Redesigning a minibinder against a Bacillales Fe-S oxidoreductase

The target was an Fe-S oxidoreductase from Bacillales, possibly just one domain of it: MKFEIDEDAKQWIQSKGGQLMVKIVGVNACCAPGVQELLTLVGKPKDIGNYYEFRVGGLLIYVQRHITRKEKLILKLSGFGFFKAISVKIV

The starting binder had 91 residues: NLSSPFVRTYSADVVLVSDEGEEDSTTAELFVDENGNELLLRLPPSEDDVIVMRFDKEAGDFEVLSDDGKNLKLRLFRKGWTATVYATRTN

Computed backbone of the complex, before any changes:
Amino acid sequence: MKFEIDEDAKQWIQSKGGQLMVKIVGVNACCAPGVQELLTLVGKPKDIGNYYEFRVGGLLIYVQRHITRKEKLILKLSGFGFFKAISVKIV
Amino acid sequence: NLSSPFVRTYSADVVLVSDEGEEDSTTAELFVDENGNELLLRLPPSEDDVIVMRFDKEAGDFEVLSDDGKNLKLRLFRKGWTATVYATRTN
Repeated sequence: MKFEIDEDAKQWIQSKGGQLMVKIVGVNACCAPGVQELLTLVGKPKDIGNYYEFRVGGLLIYVQRHITRKEKLILKLSGFGFFKAISVKIV
Repeated sequence: NLSSPFVRTYSADVVLVSDEGEEDSTTAELFVDENGNELLLRLPPSEDDVIVMRFDKEAGDFEVLSDDGKNLKLRLFRKGWTATVYATRTN
């Protein structure tokens, strides 16, 4: 699996402890129940056995196992006003 | 795609307040599980970017302020900010 992480996203993750989880959750989207969404959480997962650990640019990125079969994750610092979070996209 | 436990869908207005008192607002989609124990909040800050957040009632991540079946008002808690959600059922 490959990662693309913007420099400001790396710095933001480092400021929060240097660890990030990437996981998937199902939602009911309009007209398409069972749509899967990606989310990120700061820190180490409690259920570590369901994740693979990646060391990327001094960060620890924990990725849920079935996601790691994808080619690349793009992590960006995102938000509006004072609010900041890491968005994730699969390519 | 498989079905999702987040069976209740809402269109929402979200008002965020930082611990420093800065206020921002946005529109969002809100998804609530069958038992009302978990929420997903989907925020598209731009056309190409989405942030998804998960809130657990048992973890103290949110509280219900009012719920008449159509209109749902919530308080969300995160390190660094709180939010009030004004949601209207869409399904």

The site combined a target loop bearing Phe80, Phe82 and Phe83 with strands presenting hydrophobic Val25, Val27 and Leu39 and charged Lys23 and Glu37. The binder met it mostly with its own strands. All structures and binding outcomes here were computed rather than measured.

Trial 1 made N1Q and E22P, under which predicted binding was worse than at the start. Binder Asn1 had made no steady contact, while Glu22, in strand 2, had rested against target Phe82. Proline lacks a backbone NH and may have disturbed that strand, but the variant could not be placed reliably.

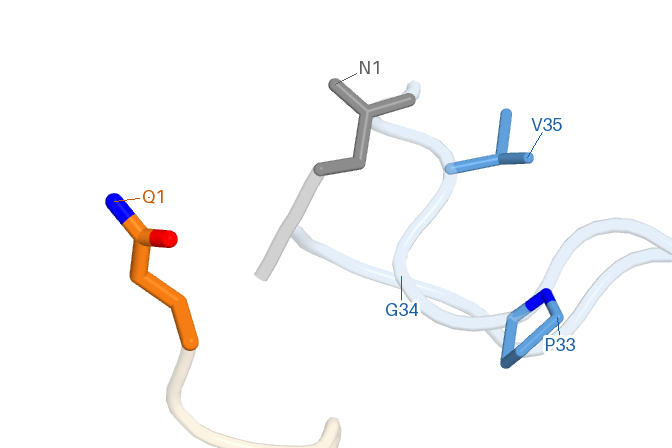
N1Q overlaid on the earlier pose near target Pro33, Gly34 and Val35, with the old side chain gray, the new one orange and the target blue. Throughout, dashed lines are the polar contacts of just the one model drawn; the text goes by what most predictions agree on, which may be fewer bonds.

Trial 2, E22V with I51N, was worth a look because it greatly impaired predicted binding. Binder Ile51, in strand 4, had nestled against target Ser78, Phe83 and Ala85. No dependable complex emerged, but polar asparagine probably suited that greasy spot poorly. Replacing binder Glu22 may also have contributed.

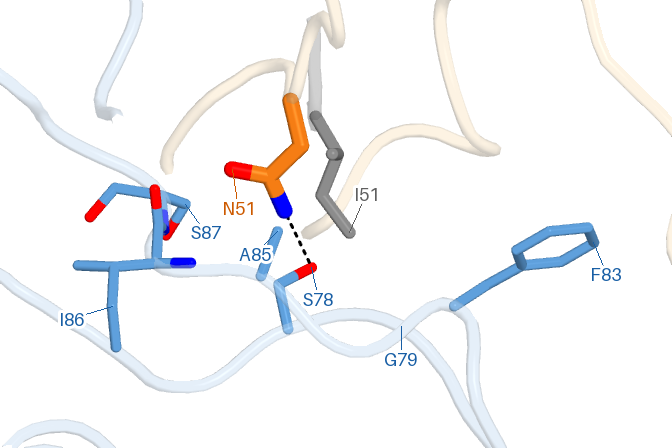
I51N among target Ser78, Phe83, Ala85 and their neighbours.

After V7P and E22R in trial 3, the modelled interface was plausibly far less stable. Binder Val7, in strand 1, had only grazed target Asn28. A proline in that strand or the charge reversal beside target Phe82 could have been responsible, and the uncertain pose left this open.

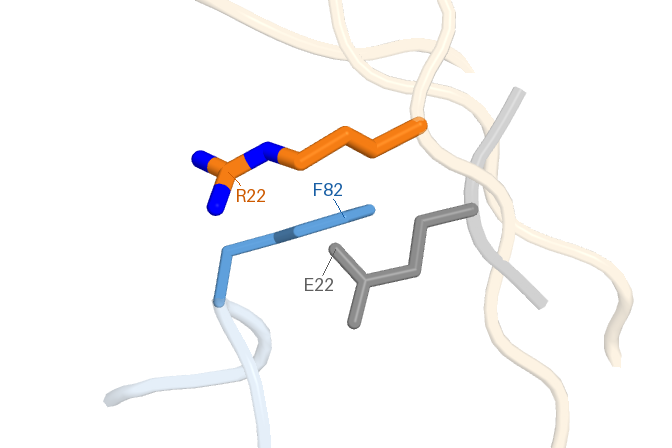
E22R beside target Phe82.

With L2M and L16M in trial 4, the binder's predicted hold loosened. Binder Leu2, in a loop, had just brushed target Gly34, whereas Leu16, in strand 1, had touched all three phenylalanines of the target loop. Flexible methionine may have fitted them less snugly, though its placement was unreliable.

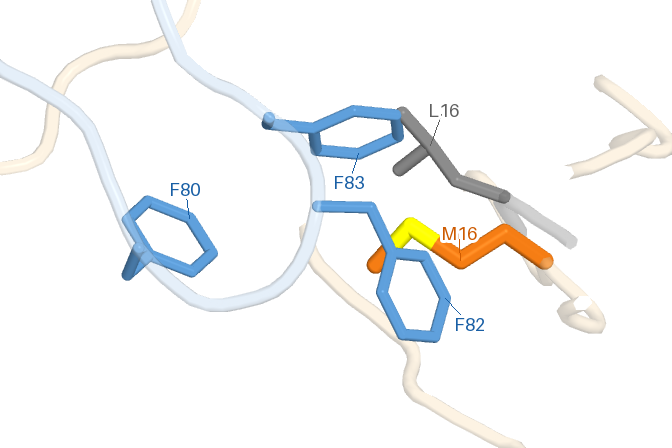
L16M with target Phe80, Phe82 and Phe83.

Under L2P, F6Y and L16M in trial 5, expected binding was worse, again without a trustworthy pose. Binder Phe6, in strand 1, had bonded to target Asn28 through its backbone, which tyrosine could also do. The repeated L16M was a suspect, but was not isolated.

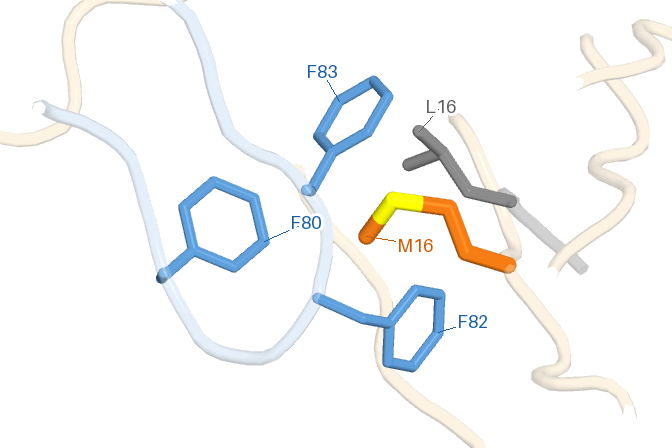
L16M in this variant, beside target Phe80, Phe82 and Phe83.

Trial 6, R54L with A59D, deserved attention because it improved predicted binding. Binder Arg54, in strand 4, had held a positive charge near target Lys23. Leucine removed that likely repulsion and settled against target Lys23, Leu39 and Leu41. In a binder loop, Asp59 formed a salt bridge with target Lys46, where alanine had made no steady contact. Either could explain the gain, and both were carried forward in the new running best.

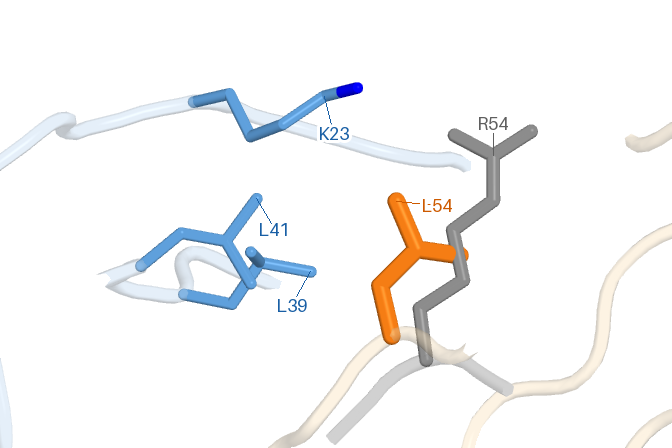
R54L with target Lys23, Leu39 and Leu41.

After V17N and T26M in trial 7, the computed interface looked less stable than that of the running best. Binder position 17 still skimmed target Phe82, and position 26 still met Phe80. However, binder Leu16 lost target Phe80, and binder Asp24 lost its hydrogen bond to the target Phe82 backbone. These losses may have outweighed a new backbone bond between binder Phe6 and target Gly26.

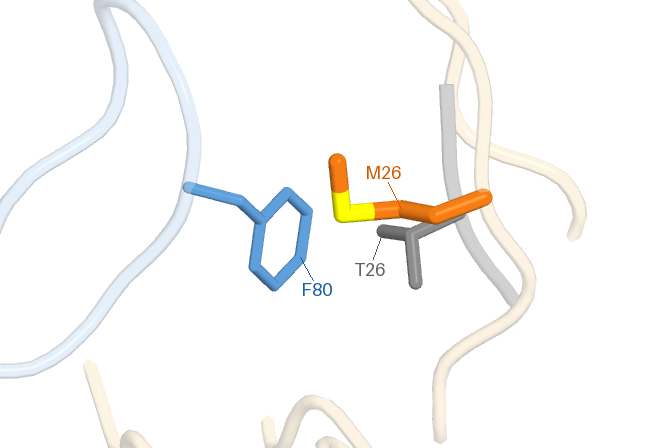
T26M next to target Phe80.

With V7Q, L43F and V50Q in trial 8, the predicted hold was essentially unchanged. Binder Gln7 hydrogen-bonded to target Asn28, and binder Phe43 reached target Phe80 as well as Phe83. Binder position 50 stayed peripheral, while neighbouring Asp49 lost its bond to target Ser78. The added contacts brought no net benefit, and the changes were dropped.

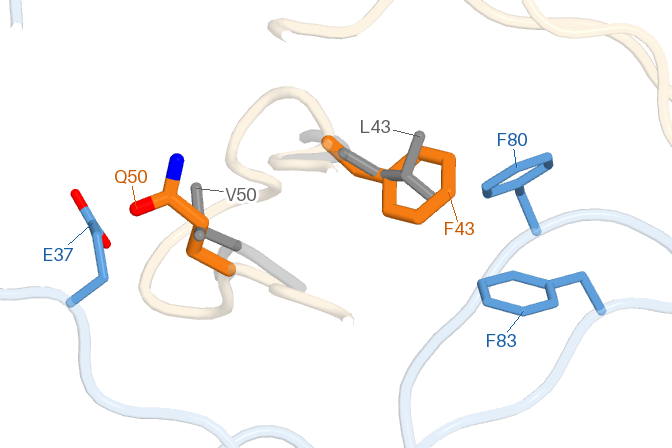
L43F and V50Q with target Glu37, Phe80 and Phe83.

Under L2M and R42A in trial 9, modelled binding was worse. Binder position 2 lost contact with target Ile24, and alanine in strand 3 erased the salt bridge from binder Arg42 to target Glu37. Binder Leu54 also came away from its partners, so the bridge may have helped seat that region.

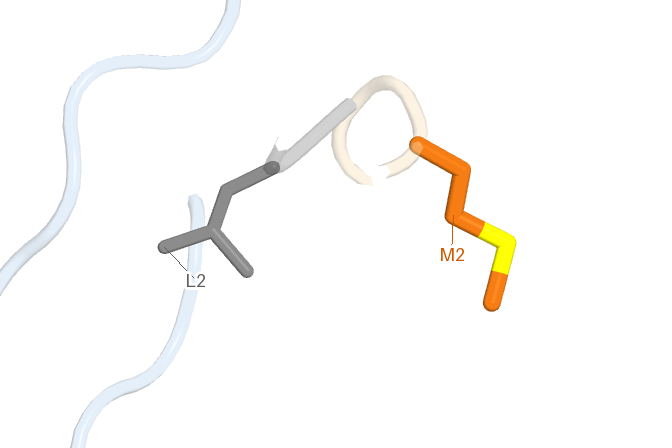
L2M, with the old binder overlaid on the new pose and no target residue near enough to draw.

Trial 10, E22R with M53K, was notable because it sharply impaired predicted binding. Binder Met53, in strand 4, had lain against target Phe83, and binder Glu22 against Phe82. Burying a lysine charge there was probably costly, but the pose was uncertain and the two effects could not be separated.

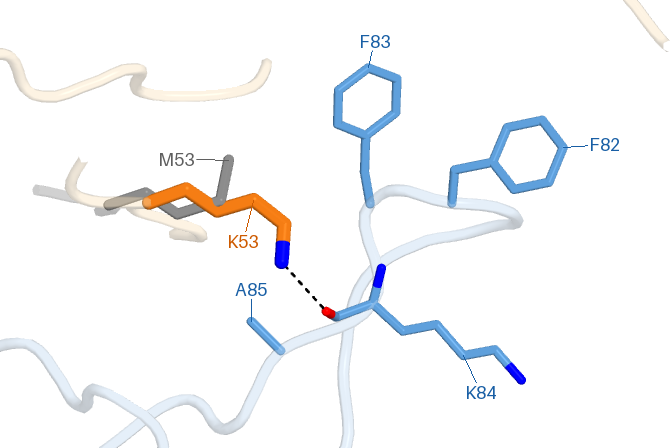
M53K near target Phe82, Phe83, Lys84 and Ala85.

After L40D and D49E in trial 11, the predicted interface was much less stable. Binder Leu40, in strand 3, had pressed on target Val25, which aspartate hardly reached. The longer binder Glu49 bonded to target Ser87 instead of Ser78, and the binder shifted. A charge facing a hydrophobic patch was a likely cause, though the altered loop bond may have mattered too.

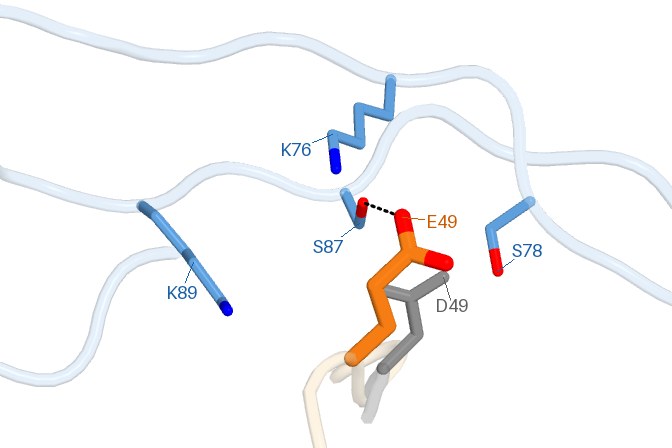
D49E with target Lys76, Ser78, Ser87 and Lys89.

With L16R and D48S in trial 12, the expected hold loosened greatly. Binder Arg16 kept target Phe82 and Phe83 but lost Phe80, and binder position 48 gave up a faint contact with target Lys89. Binder Asp24 and Leu54 also lost packing. Charged arginine was probably a poor substitute for leucine among the rings.

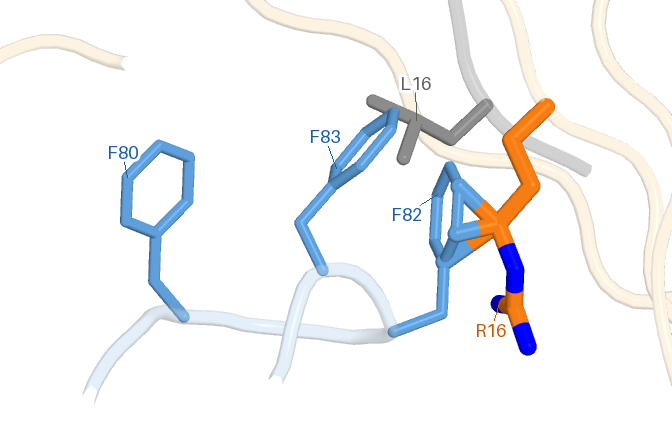
L16R beside target Phe80, Phe82 and Phe83.

Under L2P, T9S and L43S in trial 13, predicted binding was better. Binder Pro2 left target Ile24 and binder Ser43 scarcely reached target Phe83, but binder Ser9 now met target Ala29. Binder Phe6 gained backbone hydrogen bonds with target Gly26 and Ala29, suggesting that smaller side chains let strand 1 pair more closely with the target. All three changes joined the running best, with no way to divide the credit.

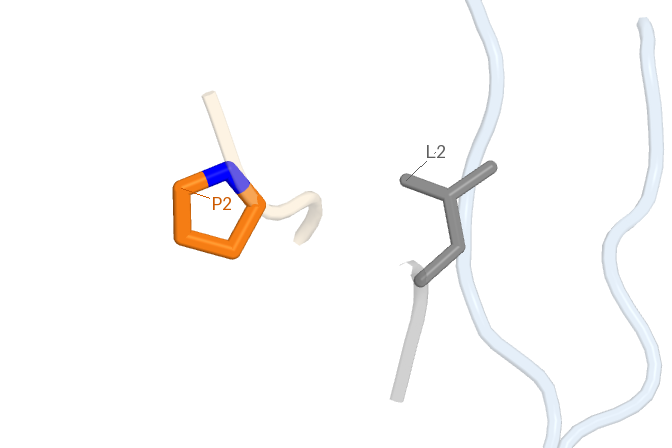
L2P, with the old binder superimposed on the new pose and no target residue within drawing range.

Trial 14, E22K with M53L, merited a look because it severely impaired computed binding. Binder Lys22 only grazed target Phe82, and binder Leu53 kept target Phe83 but lost Ala85. The newly gained backbone bonds of binder Phe6 disappeared as well. Methionine's reach, glutamate's charge or both may have been needed.

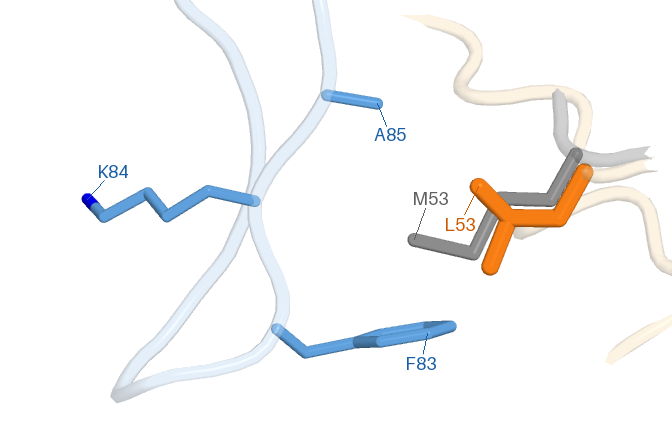
M53L with target Phe83, Lys84 and Ala85.

After D24I and L39V in trial 15, the modelled interface was plausibly more stable. In strand 2, binder Asp24 had touched target Phe80, whereas isoleucine touched both Phe80 and Phe82. Target Phe80 also traded binder Leu16 and Thr26 for Pro45. A hydrophobic, strand-favoring residue made sense here, although binder position 39, off the interface before and after, could have helped indirectly. Both changes were kept.

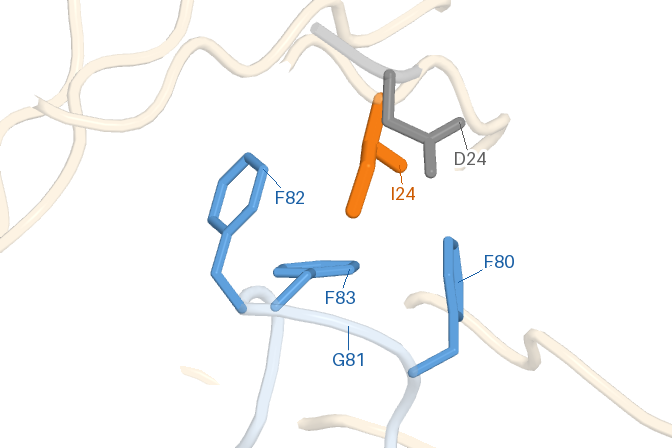
D24I against the target loop from Phe80 to Phe83.

With S11R and D33S in trial 16, the predicted hold stayed about the same. Neither binder strand position contacted the target steadily before or after, and the running best stood.

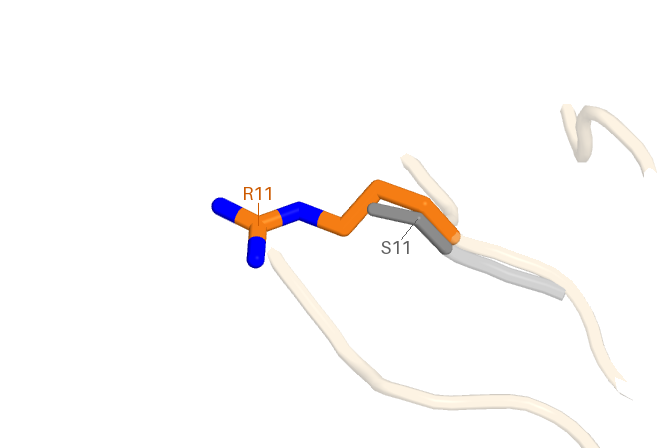
S11R, with no target residue close enough to show.

The best design overall came from trial 15. It carried L2P, T9S, D24I, L39V, L43S, R54L and A59D, and was predicted to bind far better than the start, with a confidently modelled interface: NPSSPFVRSYSADVVLVSDEGEEISTTAELFVDENGNEVLLRSPPSEDDVIVMLFDKEDGDFEVLSDDGKNLKLRLFRKGWTATVYATRTN

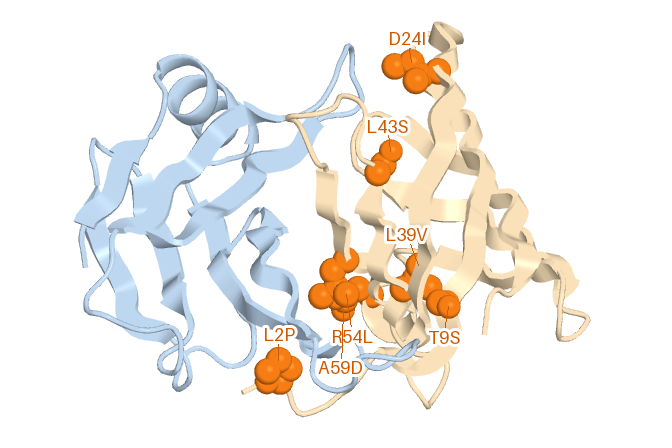
The final complex, with the target pale blue, the binder pale orange and the changed side chains as orange spheres.

The predictions favored a largely hydrophobic cradle for the target's phenylalanine loop, built from binder Leu16, Ile24, Pro45, Ile51, Met53 and Trp81, with serine sufficient at position 43. Along the target strands, they favored backbone pairing at binder Phe6 and nonpolar side chains at binder positions 31, 40, 52 and 54. The preferred polar links were binder Arg42 to target Glu37, binder Asp59 to target Lys46, and binder Asp49 to target Ser78.

They disfavored variants with proline in a binder strand, a charged or polar residue at binder positions 16, 40, 51 or 53, or any tested replacement for binder Glu22. Even the conservative L16M and M53L appeared only in designs predicted to be weaker. Since changes always came in groups, these preferences for individual positions remained inferences.